Designing a nanobody against a Streptomyces YceI-like protein

The target is a lipid/polyisoprenoid-binding YceI-like domain-containing protein from Streptomyces, and the sequence used may be a single domain of it.

Target sequence: MTVDGTWAITYQGPTGDKQADLVLSTDGTTMTGTFDGTPIDDGEIHGTEFSYTAKLTSPAKIKVKTTGTVDGDTMSGKVKAAFMTFKFSGKRKAE

The site combines strand residues, including Y11, K18, F35, L56, I62, V79, M84 and F86, with loops at G13 to G16, T57 to K61 and A82 to F83. The binder is a 126-residue nanobody.

Starting sequence: QVQLVESGGGLVQAGGSLRLSCAVSGRTSSIEFMGWFRQAPGKEREFVAGINWSGTRTYVADSAKGRFTISRDNAKNSVYLQMDSLKPEDTALYYCAAAVRAYLFAIGLPEFYDYWGQGTQVTVSS

Predicted complex (target, then binder):
């Protein structure tokens, strides 16, 4: 099962649900791509489980670490930022 | 201007509970998010819990999940932090803070809060 493609990621934000695009490409266990246009770092995938980091710059410089699991056309996981953990869900976008 | 006044701190034994209150006054219509922070001696101020102004979404720091609950009283413009199963490491000066704009991954960062209270001391004895 491949994670390659574009995913619509949803988080529960303080003023309403927030959506972002996660674009993923894999080469073996290495994963690259962008989260809401920001390049991801240290991307790995092992079976259905993946992780990456990203350095967000807006509205502040925040390093996040994301871990997640893919199940067909859905994914779920969590993002750790500033000692907080935020759950997310995702759905593969149609072409 | 917005003013924030914390109350409810005190001395409690480990395993006990306290409820902190934050009275909010002034131009509250501009507030999107309220947070509780704490600062122990020699440590940086850290996020504890937050709630959007409408009271519909809450966030709790990893260190406090399952133990602390944040709520808002719509009628009194007050925010509460219910602290259960207190541990000595919860000992700190607790601050209420208000942000005019809320950004999800930034709610844990003190620099994104526009107004601050003076703090209330919580001391948890072993």
């Amino acid at each position: 099962m491949t994670v390659d493609g574009t995913w619509a990621i949803t988080y529960q934000g303080p003023t309403g649900d927030k959506q972002a695009d996660l674009v993923l490409s894999t080469d073996g266990t290495t994963m690259t791509g962008t989260f809401d246009g920001t390049p991801i770092d240290d991307g790995e995938i092992h079976g259905t489980e993946f992780s990456y980091t990203a350095k967000l710059t807006s509205p502040a410089k925040i390093k996040v670490k994301t871990t997640g699991t893919v199940d067909g056309d859905t994914m779920s996981g969590k993002v750790k930022a500033a000692f907080m953990t935020f759950k997310f869900s995702g759905k593969r976008k149609a072409e | 201007q917005v003013q924030l006044v914390e109350s409810g701190g005190g001395l409690v034994q480990a395993g006990g509970s306290l409820r902190l209150s934050c009275a909010v006054s002034g131009r509250t219509s501009s507030i999107e998010f309220m947070g509780w922070f704490r600062q122990a001696p020699g440590k940086e101020r850290e996020f504890v819990a937050g709630i959007n102004w409408s009271g519909t979404r809450t966030y709790v720091a990893d260190s406090a999940k399952g133990r602390f609950t944040i709520s808002r009283d719509n009628a009194k413009n007050s925010v509460y932090l219910q602290m259960d199963s207190l541990k000595p490491e919860d000992t700190a000066l607790y601050y209420c803070a208000a942000a005019v704009r809320a950004y999800l991954f930034a709610i844990g960062l003190p620099e994104f809060y526009d107004y601050w209270g003076q703090g209330t001391q919580v001391t948890v004895s072993s």

Every structure and binding outcome here comes from computation rather than experiment. Residues are numbered sequentially along each chain, with no antibody numbering scheme. In each round a script makes changes to the baseline, the best design so far. Changes are always in the nanobody, and residues of the other chain are marked as the target's.

1. Answer with up, down or flat: how does the Y59->K, Y103->N, F105->E variant affect predicted binding? Result: Down, sharply, and the baseline stays. In the baseline, Y59 in CDR2 hydrogen-bonds to the backbone of target Q12 and G13 and lies against target P14, M84 and F86. In CDR3, Y103 rests on target P59, while F105 sits among target Y11, F35, L56, V79 and F86. The variant cannot be placed reliably, so its contacts are unknown. Putting charges into such greasy surroundings is a likely cost.

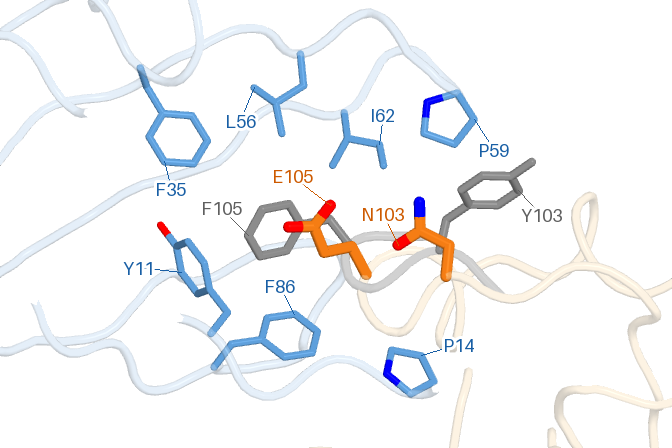
F105->E and Y103->N, laid onto the baseline pose near target Y11, F35, P59 and F86, with old side chains gray, new ones orange and target residues blue. Each close-up shows one of several predicted models, with close polar atoms joined by dashes; only those that persist from model to model count as bonds in the text.

2. What is your best estimate: do F33->G and Y59->P strengthen, weaken or preserve binding? Result: They weaken it greatly, by this estimate, and are dropped. F33 in CDR1 and Y59 both touch target P14 in the baseline, and the variant has no trustworthy pose. Glycine has no side chain and proline restricts the backbone, so lost contact and altered shape are both plausible causes.

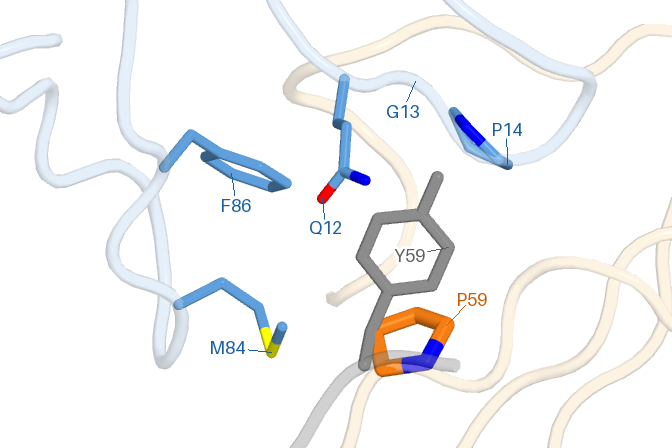
Y59->P near target Q12, G13, P14, M84 and F86.

3. How do L104->W and F105->V look for binding? Result: Poor; predicted binding deteriorates, and the baseline stands. L104 in CDR3 lies against target Y11, G13, P14 and F86. W104 leaves target G13 and P14 and reaches target F35 and V79, former partners of F105. V105 meets target I62, A81 and F86 instead. A large ring one position earlier apparently does not make up for a small side chain at 105.

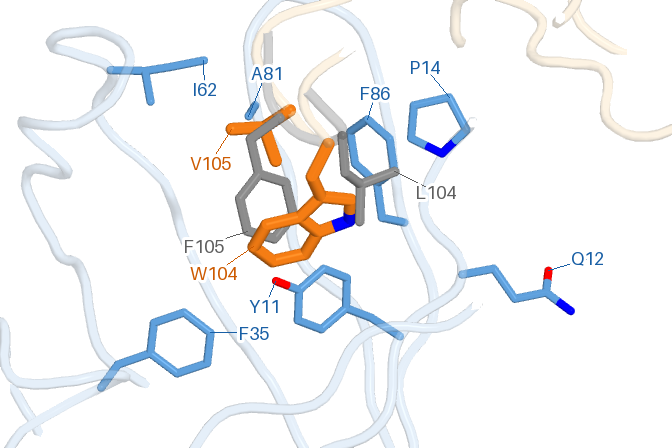
L104->W and F105->V among target Y11, F35, I62, A81 and F86.

4. State whether N52->P with F105->Y is favourable or unfavourable for binding. Result: Strongly unfavourable in the prediction, so neither is kept. N52 in CDR2 touches target P14 and hydrogen-bonds to its backbone, whereas P52 only grazes it, and nearby R57 loses target G16. Y105 retains target L56, V79 and F86 but trades target Y11 and F35 for V64. Either a distorted CDR2 or a hydroxyl in nonpolar surroundings could be responsible.

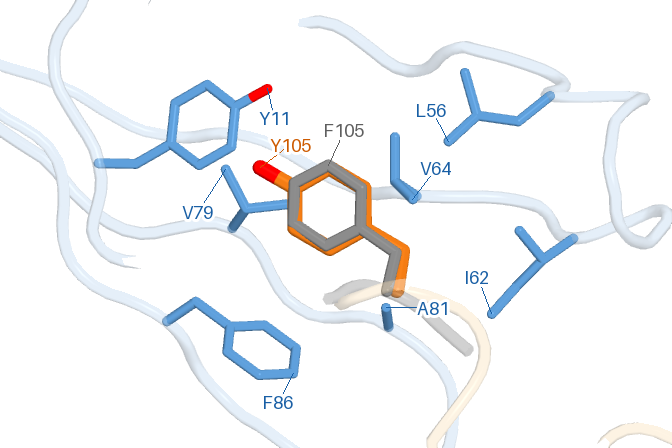
F105->Y beside target Y11, L56, V64, V79 and F86.

5. Up, down or flat: where do Y59->S and Y103->W take predicted binding? Result: Flat, and the baseline is retained. S59 keeps only target P14, giving up the tyrosine's hydrogen bonds and its reach to target M84 and F86. W103 rests on target P59 as Y103 does. Elsewhere N52 loses its hydrogen bond, while F33 and A102 pick up target T15. Tyrosine at 59 seems dispensable, although these other shifts could mask a cost.

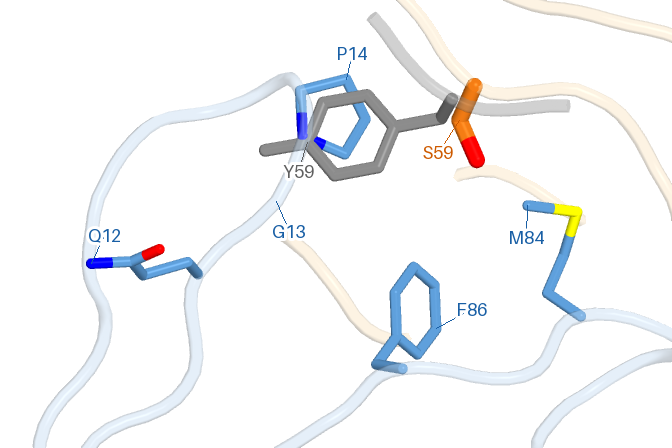
Y59->S near target Q12, G13, P14, M84 and F86.

6. Would you expect N52->V, R57->H and L104->M to strengthen, weaken or preserve binding? Result: They weaken it, by this estimate, and are discarded. R57 in CDR2 forms a salt bridge with target D17, hydrogen-bonds to the backbone of target G13 and touches target Q12 and G16. The shorter, mostly uncharged H57 merely brushes target Q12. V52 still touches target P14 but has no hydrogen bond, and M104 exchanges target P14 for Q12. The lost polar contacts are the likeliest explanation.

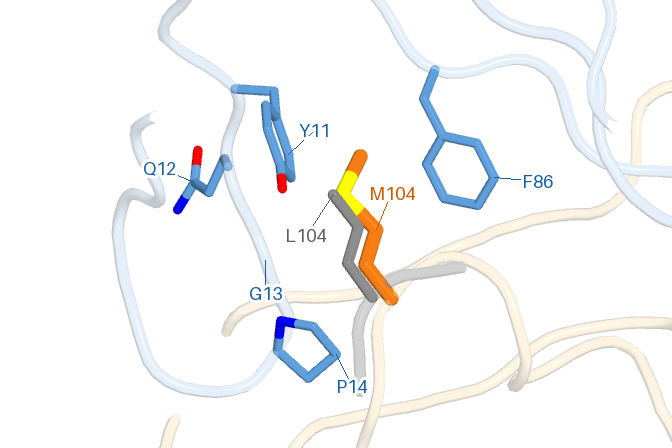
L104->M against target Y11, Q12, G13, P14 and F86.

7. How does the pair L104->M, F105->L look for binding? Result: Poor; computed binding falls, and the baseline holds. M104 keeps the same partners as L104. L105, however, retains only target F86 and loses target Y11, F35, L56 and V79. This points to position 105, where being hydrophobic may not suffice without the reach and flat face of a ring.

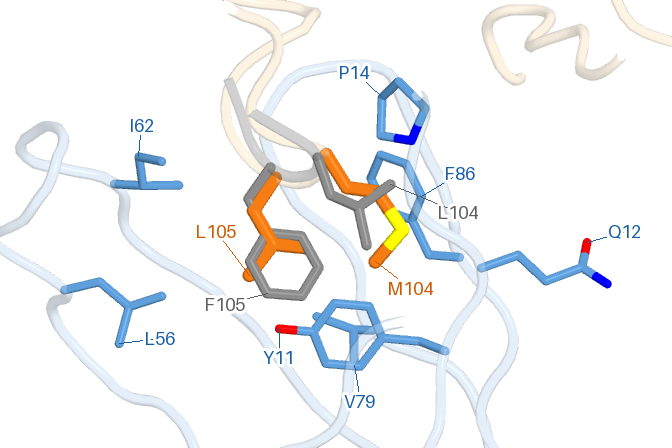
F105->L and L104->M near target Y11, L56, V79 and F86.

8. Are E32->D and N52->D favourable or unfavourable for binding? Result: Unfavourable, as modelled, and both are set aside. Position 32 in CDR1 only skims target T15 with either acid. D52 loses the hydrogen bond to target P14 and most of the contact. Aspartate resembles asparagine in shape but cannot donate a side-chain hydrogen bond to a backbone carbonyl, which may account for the decline.

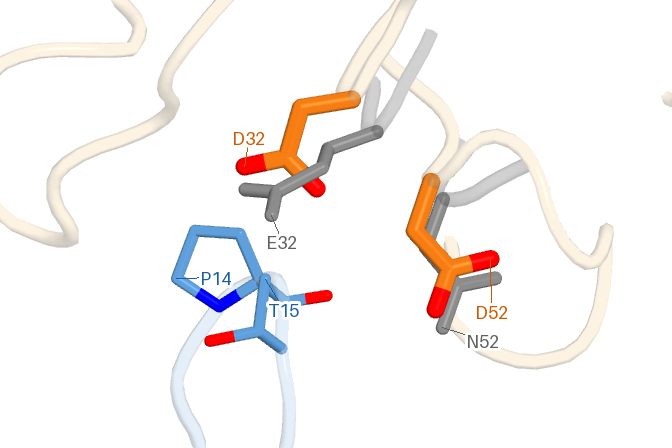
N52->D and E32->D beside target P14 and T15.

9. Answer with up, down or flat: how does the A106->L, F112->L variant affect predicted binding? Result: Up, and it becomes the baseline. Both positions are in CDR3. A106 hardly reaches target I62, whereas L106 settles against target P59 and I62. L112 keeps target A60 but releases P59. F105 adds target V64, I107 gains target P14 and E32 gains target T15, while L104 leaves target G13 and P14. Filling the nonpolar gap beside 106 plausibly drives the gain, though neither change is tested alone.

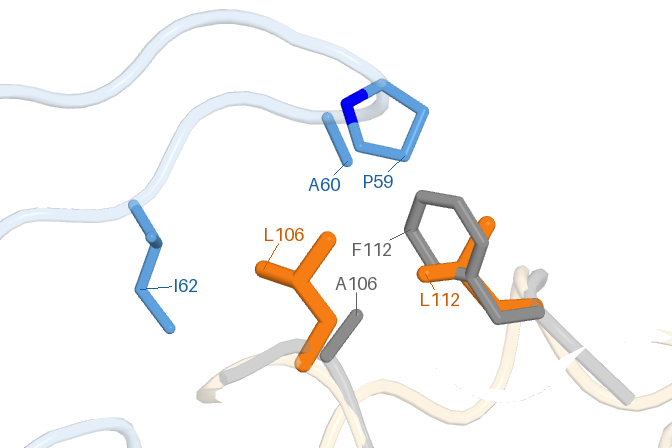
A106->L and F112->L beside target P59, A60 and I62.

10. Give your best estimate: do L104->F and L112->Q strengthen, weaken or preserve binding? Result: They weaken it greatly, by this estimate, and are not kept. L104 now touches target Y11, K18 and F86, and F104 retains only the first two. Polar Q112 all but leaves target A60, which L106 picks up. These modest shifts do not fully explain so large a fall or show which change causes it.

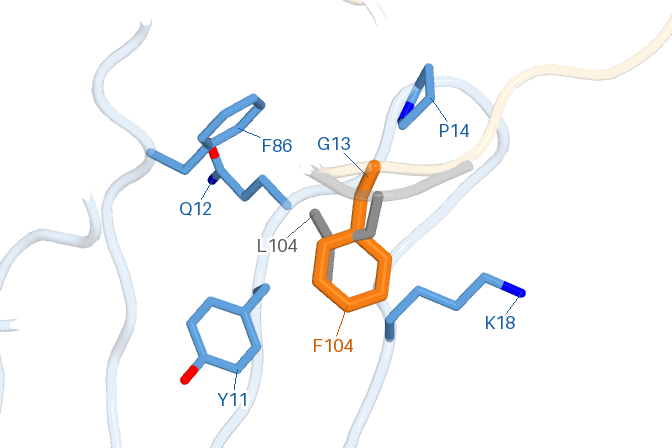
L104->F near target Y11, K18 and F86.

11. How do Y59->F, L104->Y and F105->P look for binding? Result: Poor; predicted binding declines, leaving the baseline in place. F59 keeps target P14, M84 and F86 but lacks the hydroxyl for hydrogen bonding. Y104 trades target K18 for G13. P105 touches target L56, A81 and F86, losing target Y11, F35, V64 and V79. New contacts from framework residues E46 and D62 seem unable to offset a poorly filled hydrophobic pocket.

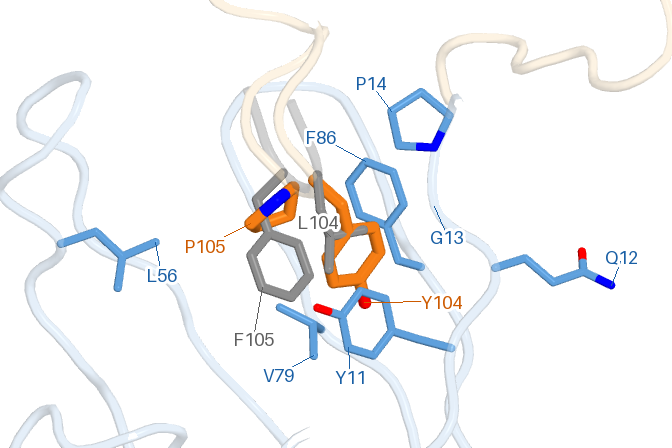
F105->P and L104->Y among target Y11, G13, L56, V79 and F86.

12. State whether F105->S with I107->L is favourable or unfavourable for binding. Result: Highly unfavourable by prediction, and the baseline stays. F105 fills the pocket around target F35, L56 and V79, and I107 in CDR3 touches target P14 and F86. No dependable pose emerges for the variant. Isoleucine to leucine is the milder change, so suspicion falls on the small, polar serine.

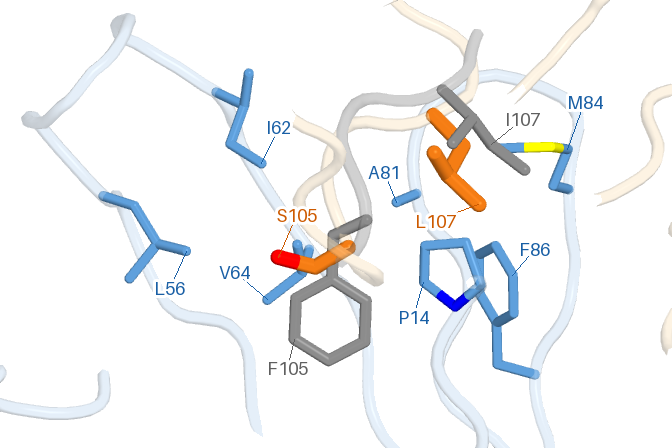
F105->S and I107->L near target P14, L56, V64 and F86.

13. Up, down or flat: what do F33->H and N52->R do to predicted binding? Result: Down, so neither is carried forward. R52 preserves the hydrogen bond to the backbone of target P14 and adds contact with target P14 and T15. H33, though, nearly loses target P14, and R57 loses target G16. The proline may prefer phenylalanine to a more polar ring, or the long arginine may disturb its neighbours.

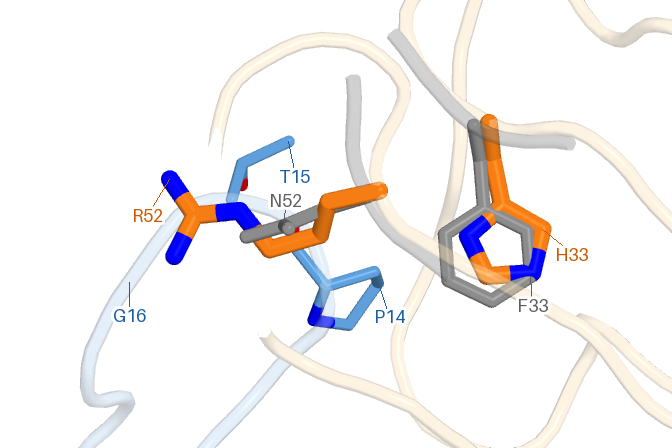
N52->R and F33->H beside target P14, T15 and G16.

14. By your best estimate, do A102->L and L104->V strengthen, weaken or preserve binding? Result: They are predicted to weaken it severely and are dropped. A102 in CDR3 touches target P14, but the larger L102 makes no lasting contact. V104 keeps target Y11 and exchanges target K18 and F86 for G13 and P14. F105 also loses target V64, and I107 moves from target P14 to M84. The loop appears to sit differently, perhaps because leucine does not fit at 102 or valine is too short at 104.

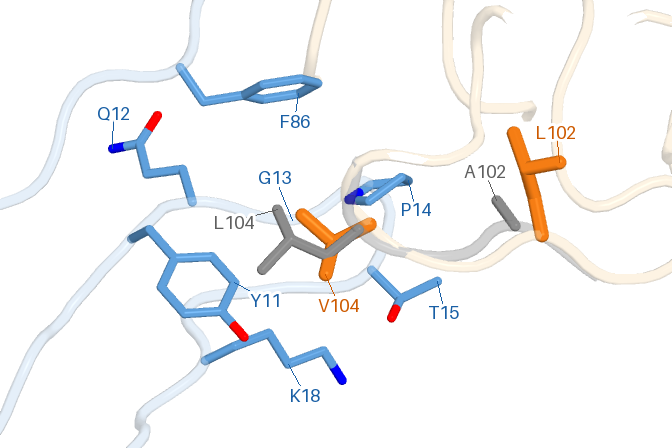
L104->V and A102->L near target Y11, P14, K18 and F86.

15. How do L104->F, F105->W and L106->Y look for binding? Result: Promising; predicted binding improves, and this is the new baseline. F104 keeps target Y11, K18 and F86 and adds target Q12 and G13. W105 holds target Y11, F35, L56, V79 and F86, trading V64 for K18. Y106 keeps target P59 and I62, and both touches target S58 and A60 and hydrogen-bonds to their backbone. Elsewhere N52 loses its hydrogen bond, and Y59 leaves target F86 and bonds to the backbone of target T85. The rings probably fill the site more fully together. Since F104 also appears in round 10, its value may depend on its neighbours, or Q112 may cause that fall.

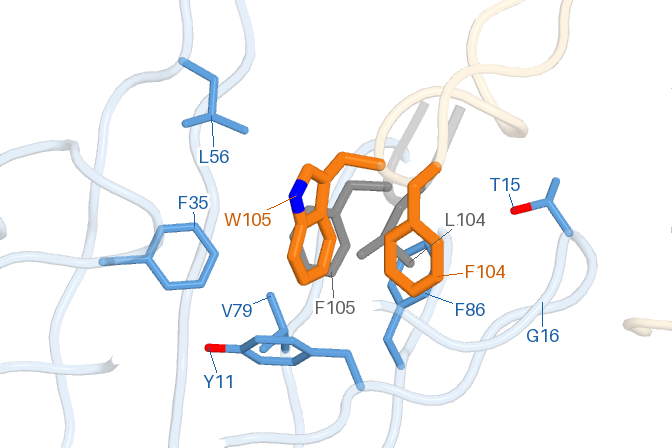
F105->W and L104->F among target Y11, F35, L56, V79 and F86.

16. Are W53->R and Y59->M favourable or unfavourable for binding? Result: Favourable, as computed, and both join the baseline. Position 53 in CDR2 has no consistent target contact before or after. M59 gives up the hydrogen bond to target T85, keeps target P14 and M84, and regains target F86. Framework D62 gains a backbone-to-backbone hydrogen bond with target F83, a hydrogen bond to target T85 and contact with target M84. Flexible methionine may let this edge sit closer, although an indirect effect of R53 cannot be excluded.

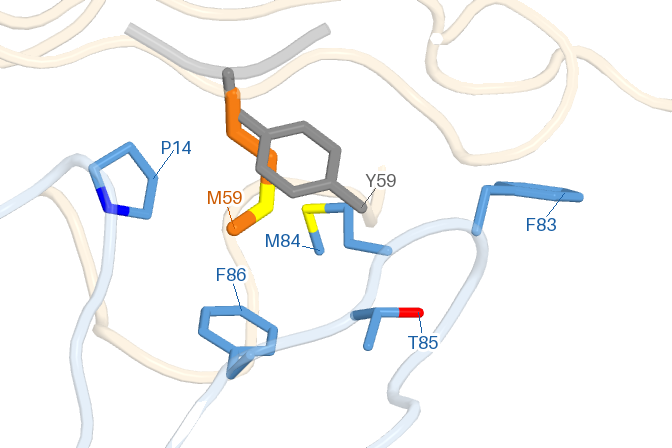
Y59->M beside target P14, F83, M84, T85 and F86.

17. Answer with up, down or flat: how does the T58->I, M59->D variant affect predicted binding? Result: Down, and the baseline is unchanged. Position 58 in CDR2 only grazes target P14 either way. D59 keeps target P14 and M84 but loses F86. D62 loses its backbone bond to target F83 and its contact with target M84, and L109 in CDR3 leaves target I62. A short, charged side chain probably suits this nonpolar patch badly.

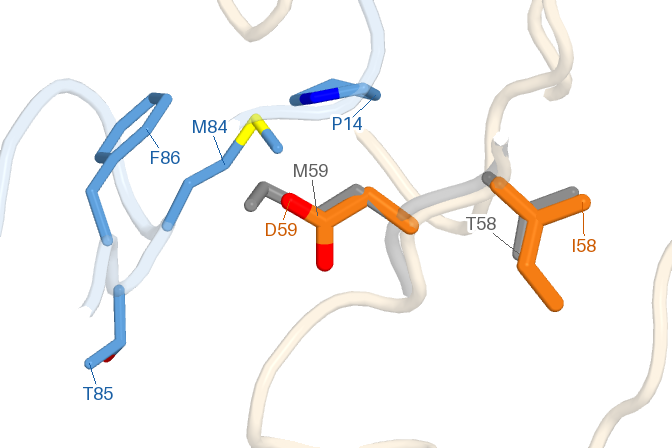
M59->D and T58->I near target P14, M84, T85 and F86.

18. Would you estimate that Y103->G and F104->L strengthen, weaken or preserve binding? Result: They weaken it greatly, by this estimate, and are discarded. G103 loses target P59 and only brushes target T15. L104 keeps target G13, K18 and F86 but loses Y11 and Q12, and Y106 loses its hydrogen bond to target A60. Leucine serves at 104 in earlier baselines, so the missing ring and added flexibility at 103 may matter more.

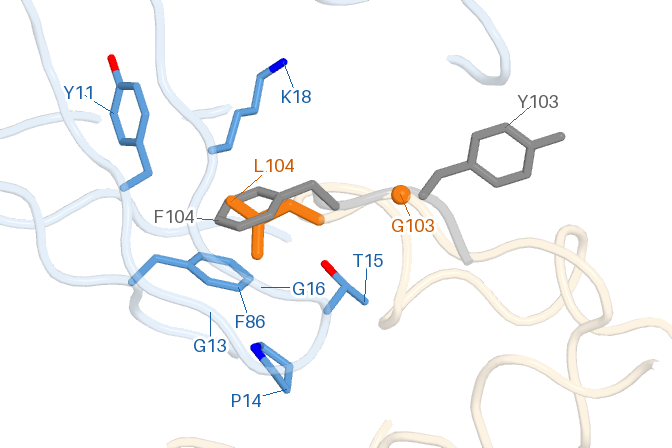
F104->L and Y103->G near target Y11, G13, T15, K18 and F86.

The best design overall is the one from round 16, with a confidently modelled interface and far better predicted binding than the start. It carries W53->R, Y59->M, L104->F, F105->W, A106->Y and F112->L.

Final sequence: QVQLVESGGGLVQAGGSLRLSCAVSGRTSSIEFMGWFRQAPGKEREFVAGINRSGTRTMVADSAKGRFTISRDNAKNSVYLQMDSLKPEDTALYYCAAAVRAYFWYIGLPELYDYWGQGTQVTVSS

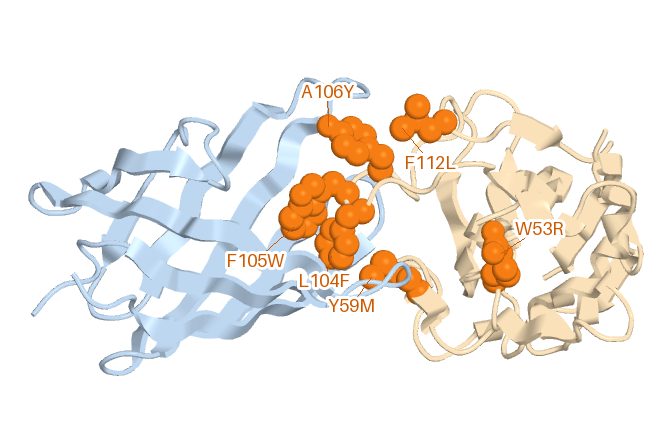
The whole final complex, with the target pale blue, the nanobody pale orange and the side chains that differ from the start as orange spheres.

The predictions favor an aromatic stretch in CDR3 as the core of the interface. Position 105 does best with tryptophan or phenylalanine, reaching target Y11, F35, L56, V79 and F86. Alongside W105, they favor phenylalanine at 104 against target Y11 and K18, and tyrosine at 106, which covers target P59 and I62 and bonds to that loop's backbone. A ring at 103 rests on target P59, and aliphatic I107 and L109 cover target P14, M84 and I62.

Around this core, the predictions favor F33 on target P14, arginine at 57 for the salt bridge with target D17, and methionine at 59 against target P14, M84 and F86. Framework E46, F47 and D62 complete the edge along target F83 to T85.

They disfavor variants with small, aliphatic or polar residues at 105, a charge or proline at 59, glycine at 33 or 103, leucine at 102, glutamine at 112, or any of the replacements tried for N52. Because every round combines changes, these preferences for single positions remain inferences.